Biochemist: The target is a bacterial SRPBCC family protein, with this sequence: MKVFSKIDINKSVNEIINLIKSPNNLEKFHPFCKTNTIDVWNEYNKIDYVNYYSGKSYKRQFTNINANGYTLDIYEDRKLATITWTVTSINNKSFIEITADLNMPYSLKIINLIIFHVYVKHVMKNYLNAVTKGLKMYMETKEIIHEDQFGKHIWYSAY

The starting minibinder is: NPITRGMSPSGQRLYFALEDLGEALAAYLPADARVDALEQADNGDPTDEERREFRRAERRLDRAFRRLKRAVARVLRLLAEQ

Backbone model:
């Protein structure tokens, strides 16, 4: 079950790629990321953590890194999602798209479908939109994005 | 209705609520997919016609989503009464 966010960024594809592939990069632009800590960061394996202001922590295992971005798996106690970051150029405009393919927890497909479309999709869409907006704003202004700059998130903000 | 013959009145209400939920999903899923497709196709410079089409798709999705929420709430209420 997929949800995405896409936004244009007034920077080159190469500038966007260089940033999102840098260690600790989420700390600059991710409005819900308190810290972005490195576990493994070498040519063959990249693993980091997104540590949210809520106290929640997700492991990010990078699985495919290419010229246009990357794919990674999100873990807590199990695999929660596969996330793809894709940078494109269309009509001399640069775009970032972040897609989350969620691993819904229930065995019954109908239960997962209802919970996704009534609740989870909207919460995740708001999350991804805040992240893409943060990336755009950081890159275009060079000002670090602060905690909850675009509003609180019910899963990832401190309450 | 031959399928609900022999059900209690509460069982019949739940069966028809589940049927309505299925119909609400059937209306919702195409509307949701349409908005996603239009959003994903956006190249940053939509024509006036593309903007009008997107607004129409959003309105259809909003109506279908409200119907889906009501259908889910009805099923949950009836399950709590069981």
């Amino acid at each position: 079950m997929k949800v995405f966010s896409k936004i244009d960024i007034n920077k080159s594809v190469n500038e966007i790629i260089n940033l999102i592939k840098s260690p600790n990069n989420l700390e600059k632009f991710h409005p819900f990321c308190k810290t972005n800590t490195i576990d493994v960061w070498n040519e063959y394996n990249k693993i980091d953590y997104v540590n949210y202001y809520s106290g929640k922590s997700y492991k990010r295992q990078f699985t495919n890194i290419n010229a246009n971005g990357y794919t990674l798996d999100i873990y807590e106690d199990r695999k929660l999602a596969t996330i793809t970051w894709t940078v494109t150029s269309i009509n001399n405009k640069s775009f970032i798209e972040i897609t989350a393919d969620l691993n819904m927890p229930y065995s019954l497909k109908i239960i997962n479908l209802i919970i996704f479309h009534v609740y989870v999709k909207h919460v995740m869409k708001n999350y991804l939109n805040a992240v893409t907006k943060g990336l755009k704003m950081y890159m275009e202004t060079k000002e670090i994005i602060h905690e909850d700059q675009f509003g609180k998130h019910i899963w990832y903000s401190a309450y | 209705n031959p399928i609900t013959r022999g059900m209690s009145p509460s069982g019949q209400r739940l069966y028809f609520a589940l049927e309505d939920l299925g119909e609400a999903l059937a209306a919702y899923l195409p509307a949701d997919a349409r908005v996603d497709a239009l959003e994903q196709a956006d190249n940053g410079d939509p024509t006036d016609e593309e903007r009008r089409e997107f607004r129409r798709a959003e309105r259809r999705l909003d109506r279908a989503f409200r119907r889906l929420k009501r259908a889910v709430a009805r099923v949950l209420r009836l399950l709590a009464e069981q």

Structural biologist: All the structures and binding effects we discuss are predicted by computation, not measured in a laboratory.

Biochemist: Is p.Phe65Tyr an upgrade on the starting design?

Structural biologist: Yes, a predicted upgrade. Phe65, in the binder's second helix, rests against the target's Val118 and His122. Tyrosine keeps both contacts, and its hydroxyl adds a hydrogen bond to the backbone of Val118. The binder's Leu25 also gains contact with the target's Leu113. The likely benefit is a new polar anchor that sacrifices none of the ring's packing. This candidate becomes the best design so far.

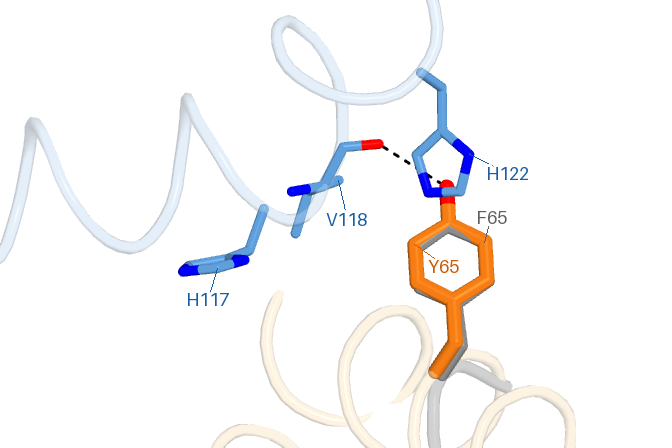
The p.Phe65Tyr replacement, with the old side chain in gray, the new one in orange, and target residues His117, Val118 and His122 in blue. Each close-up shows one of several predicted models, with close polar atoms joined by dashes; some don't hold up in repeat predictions, and the text doesn't count them.

Biochemist: Following p.Tyr28Glu, how does the binder compare with the best design so far?

Structural biologist: It is predicted to bind better. In the first helix, glutamate touches and hydrogen-bonds to the target's His117, as tyrosine does. The binder's Asp32 now fits against His117 and Lys121, while Leu25 loses its contact with Leu113. A slimmer, acidic side chain may suit the neighborhood of the target's positively charged Lys121. Glu28 is carried forward with Tyr65.

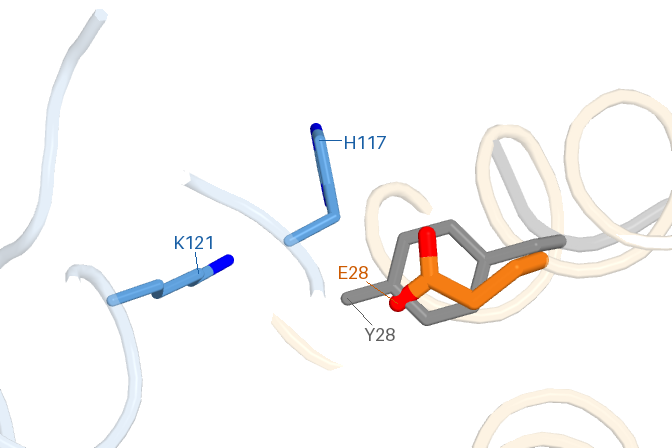
The p.Tyr28Glu replacement beside target residues His117 and Lys121.

Biochemist: Would the p.Asp36Ile candidate outcompete the best design so far?

Structural biologist: No, it is expected to lose by a wide margin. Asp36, in the first helix, touches the target's Phe4 and forms a salt bridge with Lys121. Isoleucine keeps only the Phe4 contact, and the binder's Gln40 loses its hydrogen bond to the target's Glu97. Glu28 picks up a salt bridge to Lys121, but that apparently cannot replace the charge at 36. Aspartate stays.

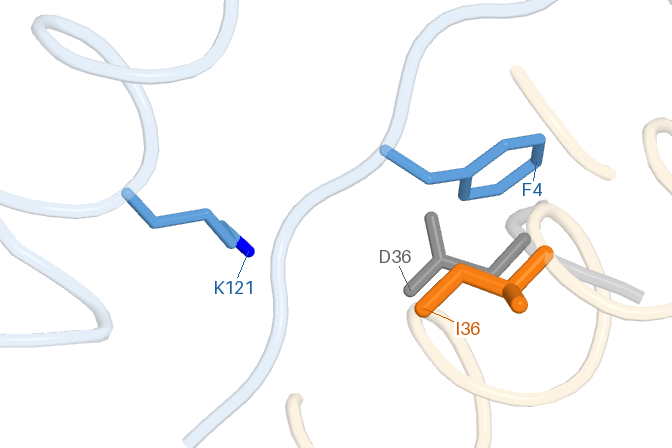
The p.Asp36Ile replacement with target residues Phe4 and Lys121.

Biochemist: Describe how the p.Asn43Asp candidate binds the target.

Structural biologist: In the prediction, it binds about as well as the best design so far. Asn43, in the loop between the binder's helices, only grazes the target's Ile90, Asn91, Lys93 and Phe95. Aspartate makes a hydrogen bond to Asn91, but such a bond may bring little where water can supply the same thing. The replacement is not kept.

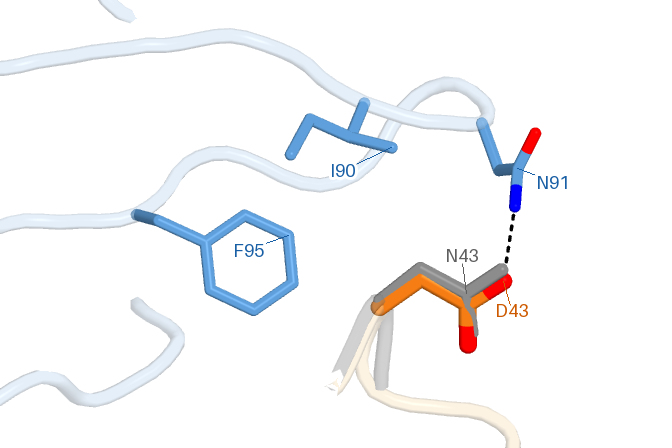
The p.Asn43Asp replacement near target residues Ile90, Asn91 and Phe95.

Biochemist: Is p.Gln40Ile an upgrade?

Structural biologist: No, it is predicted to be a large downgrade. Gln40, late in the first helix, lies against the target's Phe4 and makes hydrogen bonds to Glu97 and, through the backbone, to Lys6. Isoleucine loses only the Glu97 bond, which need not explain so large a drop. Its bulky branch close to the backbone may fit poorly here. Gln40 remains.

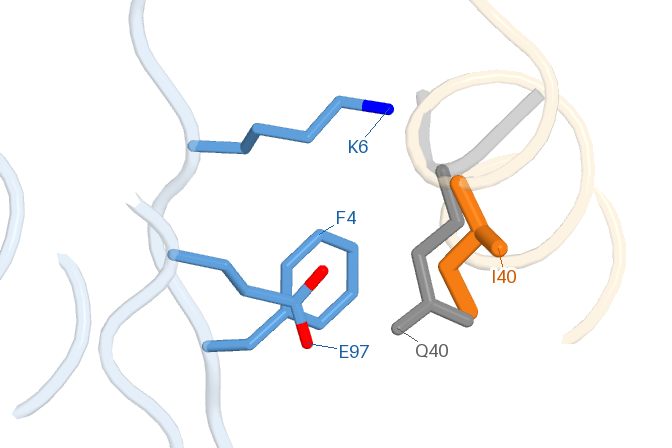
The p.Gln40Ile replacement with target residues Phe4, Lys6 and Glu97.

Biochemist: How does binding compare after p.Val72Ile?

Structural biologist: It is computed to be worse than in the best design so far. Val72, in the second helix, just brushes the target's Ile114 and Val118. Isoleucine makes fuller contact with both, and the binder's Asp32 gains a hydrogen bond to the target's His117. Those gains don't explain the decline, and valine is retained.

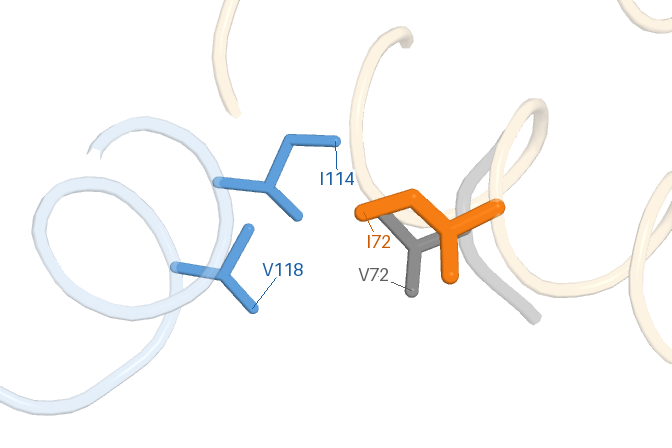
The p.Val72Ile replacement facing target residues Ile114 and Val118.

Biochemist: Would p.Leu29Gln let the binder outcompete the best design so far?

Structural biologist: No, it would be expected to lose badly. Leu29, in the first helix, sits against the target's Leu113 and His117. Glutamine touches both too, and the binder's Leu25 gains contact with His117. The trouble is probably chemical: a polar amide beside a greasy leucine gives up water without finding a good partner. The replacement is dropped.

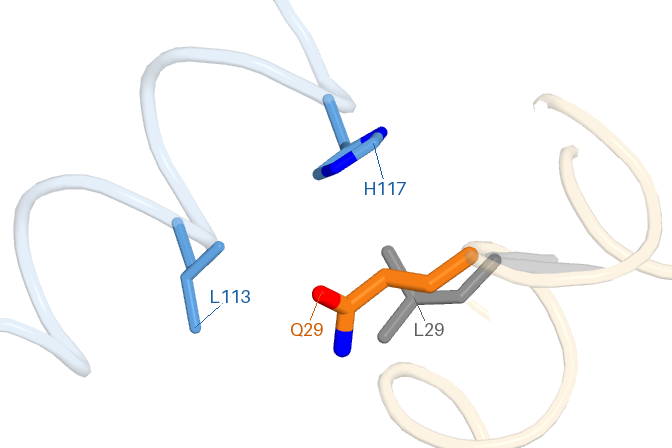
The p.Leu29Gln replacement against target residues Leu113 and His117.

Biochemist: Describe the binding of the p.Glu39Met candidate.

Structural biologist: Its predicted binding is much weaker than that of the best design so far. Glu39, in the first helix, touches the target's Phe4, makes a backbone hydrogen bond to Lys6 and forms a salt bridge with Lys125. Methionine leans on Phe4 and Lys125 but loses both polar links. Nonpolar contact seems a poor substitute for them, so glutamate stays.

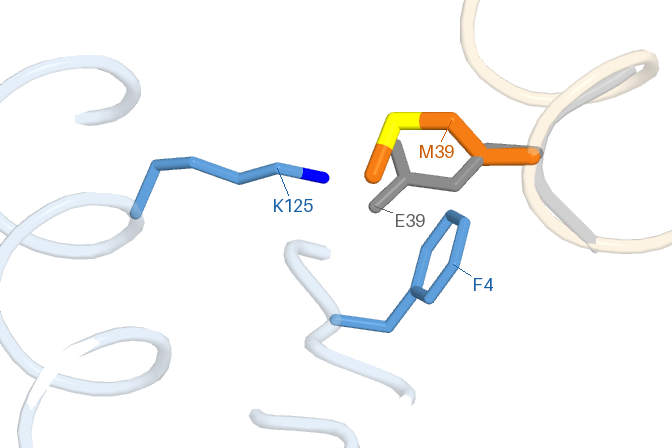
The p.Glu39Met replacement with target residues Phe4 and Lys125.

Biochemist: Does p.Tyr65Thr count as an upgrade?

Structural biologist: No, the prediction makes it a downgrade. Threonine gives up tyrosine's contacts with the target's Val118 and His122, along with the hydrogen bond to the Val118 backbone, and only skims His117. The binder's Lys69 gains contact with Val118. Threonine has a hydroxyl too, but it presumably needs the ring's reach to be useful. Tyr65 is kept.

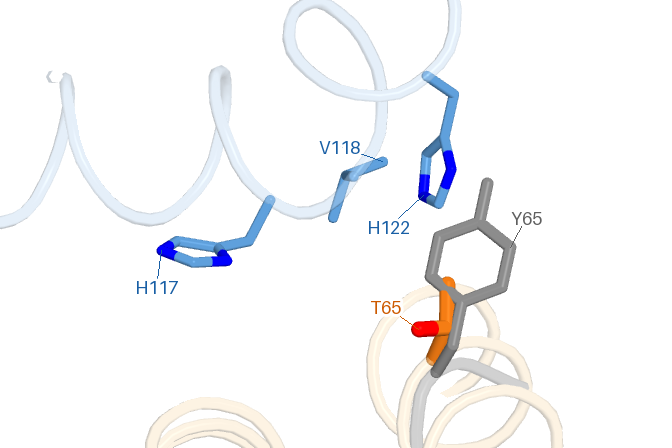
The p.Tyr65Thr replacement near target residues His117, Val118 and His122.

Biochemist: Following p.Gln40Ala, how does the binder compare with the best design so far?

Structural biologist: It is predicted to bind comparably. Alanine loses the contact with the target's Phe4 and the hydrogen bond to Glu97, keeping just the backbone bond to Lys6. Glutamine's side chain therefore looks dispensable, which suggests that isoleucine fares badly because of its own shape. Alanine also suits a helix better than isoleucine does. With nothing gained, Gln40 stays.

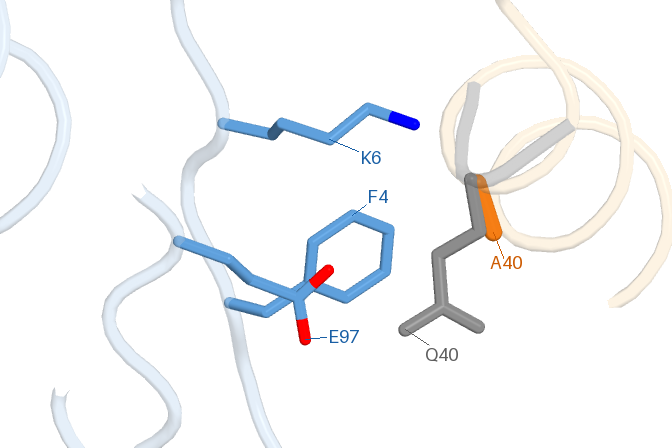
The p.Gln40Ala replacement beside target residues Phe4, Lys6 and Glu97.

Biochemist: Would the p.Asp42Leu candidate win a competition for the target?

Structural biologist: No, it is expected to lose to the best design so far. Both residues at this loop position make a backbone hydrogen bond to the target's Lys6, so the contacts don't account for the difference. Aspartate may help shape the loop or complement the nearby lysine's charge, and it is retained.

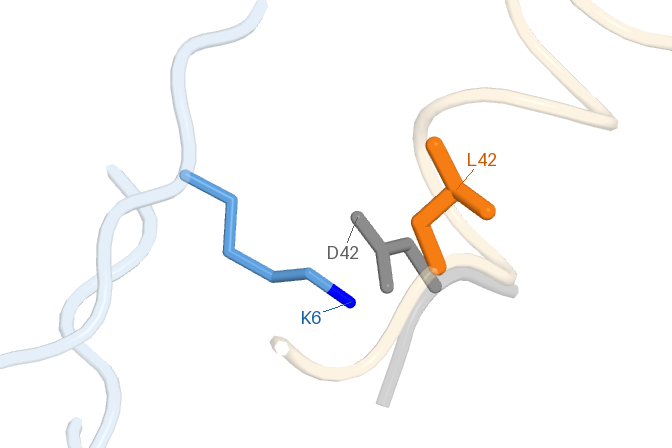
The p.Asp42Leu replacement next to target residue Lys6.

Biochemist: Describe how the binder holds the target with p.Glu39Asp.

Structural biologist: More weakly than the best design so far, by prediction. Aspartate preserves the contact with the target's Phe4 and the salt bridge to Lys125, but the backbone bond to Lys6 disappears. The binder's Asn43 gains contact with the target's Ile90. The drop is smaller than with methionine, suggesting that charge matters and that glutamate's extra length lets both polar links form together. Glu39 remains.

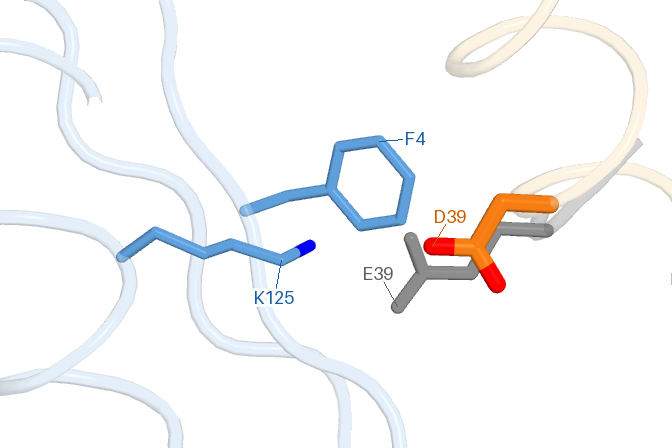
The p.Glu39Asp replacement with target residues Phe4 and Lys125.

Biochemist: Is p.Leu68Phe an upgrade?

Structural biologist: No, a steep downgrade is predicted. Leu68, in the second helix, touches the target's Val118. Phenylalanine spreads across Ile114, His117 and Val118, and the binder's Lys69 reaches Val118 as well. The added contacts offer no direct explanation, though a rigid ring may crowd a space that fits leucine. The replacement is set aside.

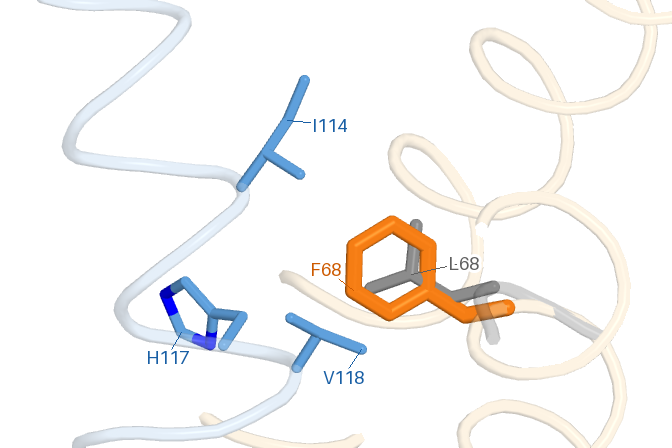
The p.Leu68Phe replacement facing target residues Ile114, His117 and Val118.

Biochemist: Following p.Leu29Ser, how does binding compare with the best design so far?

Structural biologist: It is computed to be far worse. Serine trades leucine's packing against the target's Leu113 and His117 for a hydrogen bond to His117, while the binder's Leu25 gains contact with that histidine. Two polar residues of different sizes now fare poorly at 29, which points to a need for nonpolar surface. Serine is not kept.

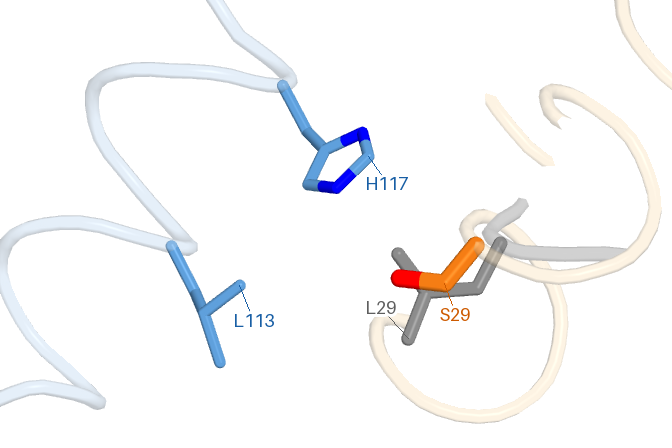
The p.Leu29Ser replacement near target residues Leu113 and His117.

Biochemist: Would the p.Leu21Met candidate outcompete the best design so far?

Structural biologist: Probably not; they look evenly matched in the predictions. Leucine and methionine both rest against the target's Ile114 from the binder's first helix. They are similar in size and both nonpolar, so this spot seems to accept either. Leu21 stays.

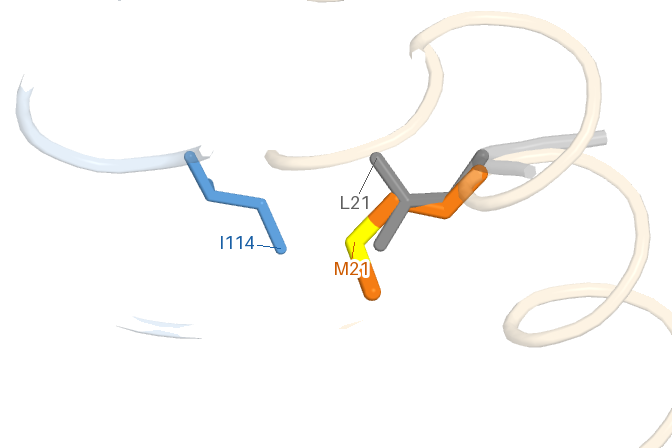
The p.Leu21Met replacement beside target residue Ile114.

Biochemist: Describe how the p.Leu29Val candidate binds.

Structural biologist: It is predicted to bind more tightly than the best design so far. Valine keeps leucine's contacts with the target's Leu113 and His117. In addition, the binder's Leu25 regains Leu113 and its Leu68 reaches His117. A smaller side chain that is still nonpolar may let these neighbors settle closer. Val29 joins Glu28 and Tyr65 in the best design so far.

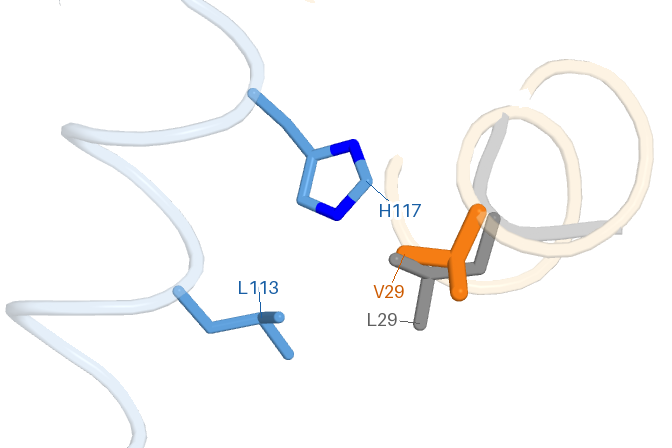
The p.Leu29Val replacement against target residues Leu113 and His117.

Biochemist: Is p.Leu25Lys an upgrade?

Structural biologist: No, it is a severe predicted downgrade. Leu25, in the first helix, nestles against the target's Leu113 and Ile114. With lysine, the prediction finds no reliable binding arrangement, so I can't describe new contacts. Burying a charge against that hydrophobic patch would probably be costly. Leucine is retained.

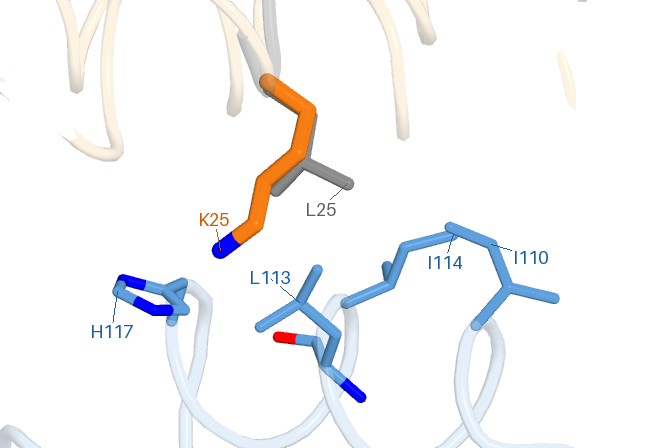
The p.Leu25Lys candidate laid onto the earlier design's pose, with target residues Ile110, Leu113, Ile114 and His117.

Biochemist: Following p.Gly44Asp, how does the binder compare with the best design so far?

Structural biologist: It is expected to bind worse. Gly44, in the loop, makes a backbone hydrogen bond to the target's Lys93. Aspartate swaps that for side-chain contact and a salt bridge with the same lysine, while the binder's Glu39 loses its backbone bond to the target's Lys6. Glycine may allow a loop shape that supports both backbone bonds, and it stays.

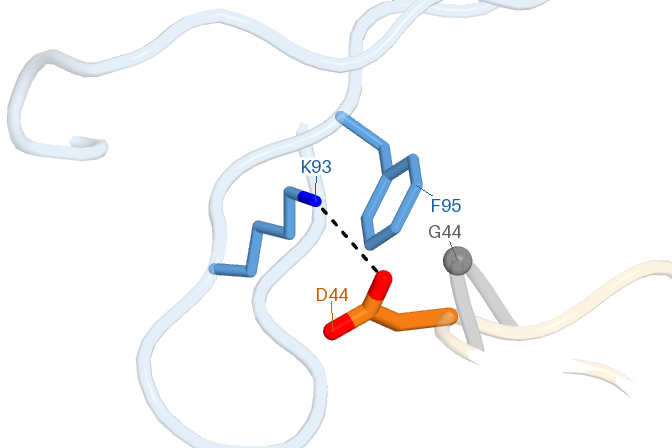
The p.Gly44Asp replacement near target residues Lys93 and Phe95.

Biochemist: Which design is best overall?

Structural biologist: The one combining p.Tyr28Glu, p.Leu29Val and p.Phe65Tyr. It is predicted to bind far better than the starting design, and its interface is modelled with confidence. Its sequence is: NPITRGMSPSGQRLYFALEDLGEALAAEVPADARVDALEQADNGDPTDEERREFRRAERRLDRAYRRLKRAVARVLRLLAEQ

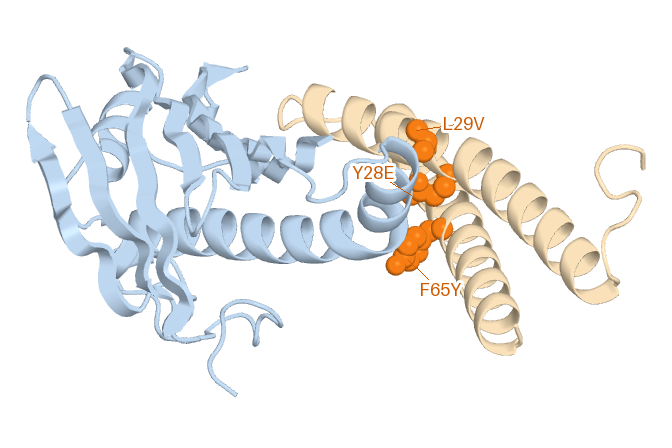
The whole final complex, with the target in pale blue, the binder in pale orange and the side chains that differ from the start as orange spheres.

Biochemist: What does this target want from a binder?

Structural biologist: The predictions favor a closely fitted nonpolar patch against the target's helical Leu113, Ile114, His117 and Val118. The binder supplies it with Leu25, a compact Val29 and Leu68, while Tyr65 covers the target's Val118 and His122 and hydrogen-bonds to its backbone.

Alongside that patch, they favor acidic binder residues: Glu28 at the target's His117, Asp32 and Asp36 at Lys121, and the longer Glu39 at Lys125. Backbone hydrogen bonds from binder positions 39, 40 and 42 to the target's Lys6, and from Gly44 to Lys93, complete the interface, with aspartate preferred over leucine at 42. There is some latitude for methionine at 21, alanine at 40 and aspartate at 43.

They argue against lysine at 25, polar residues at 29, nonpolar residues in place of the acids at 36 and 39, isoleucine at 40, a short side chain at 65 and aspartate at 44. Extra bulk at 68 or 72 is also disfavored, even when it adds contacts.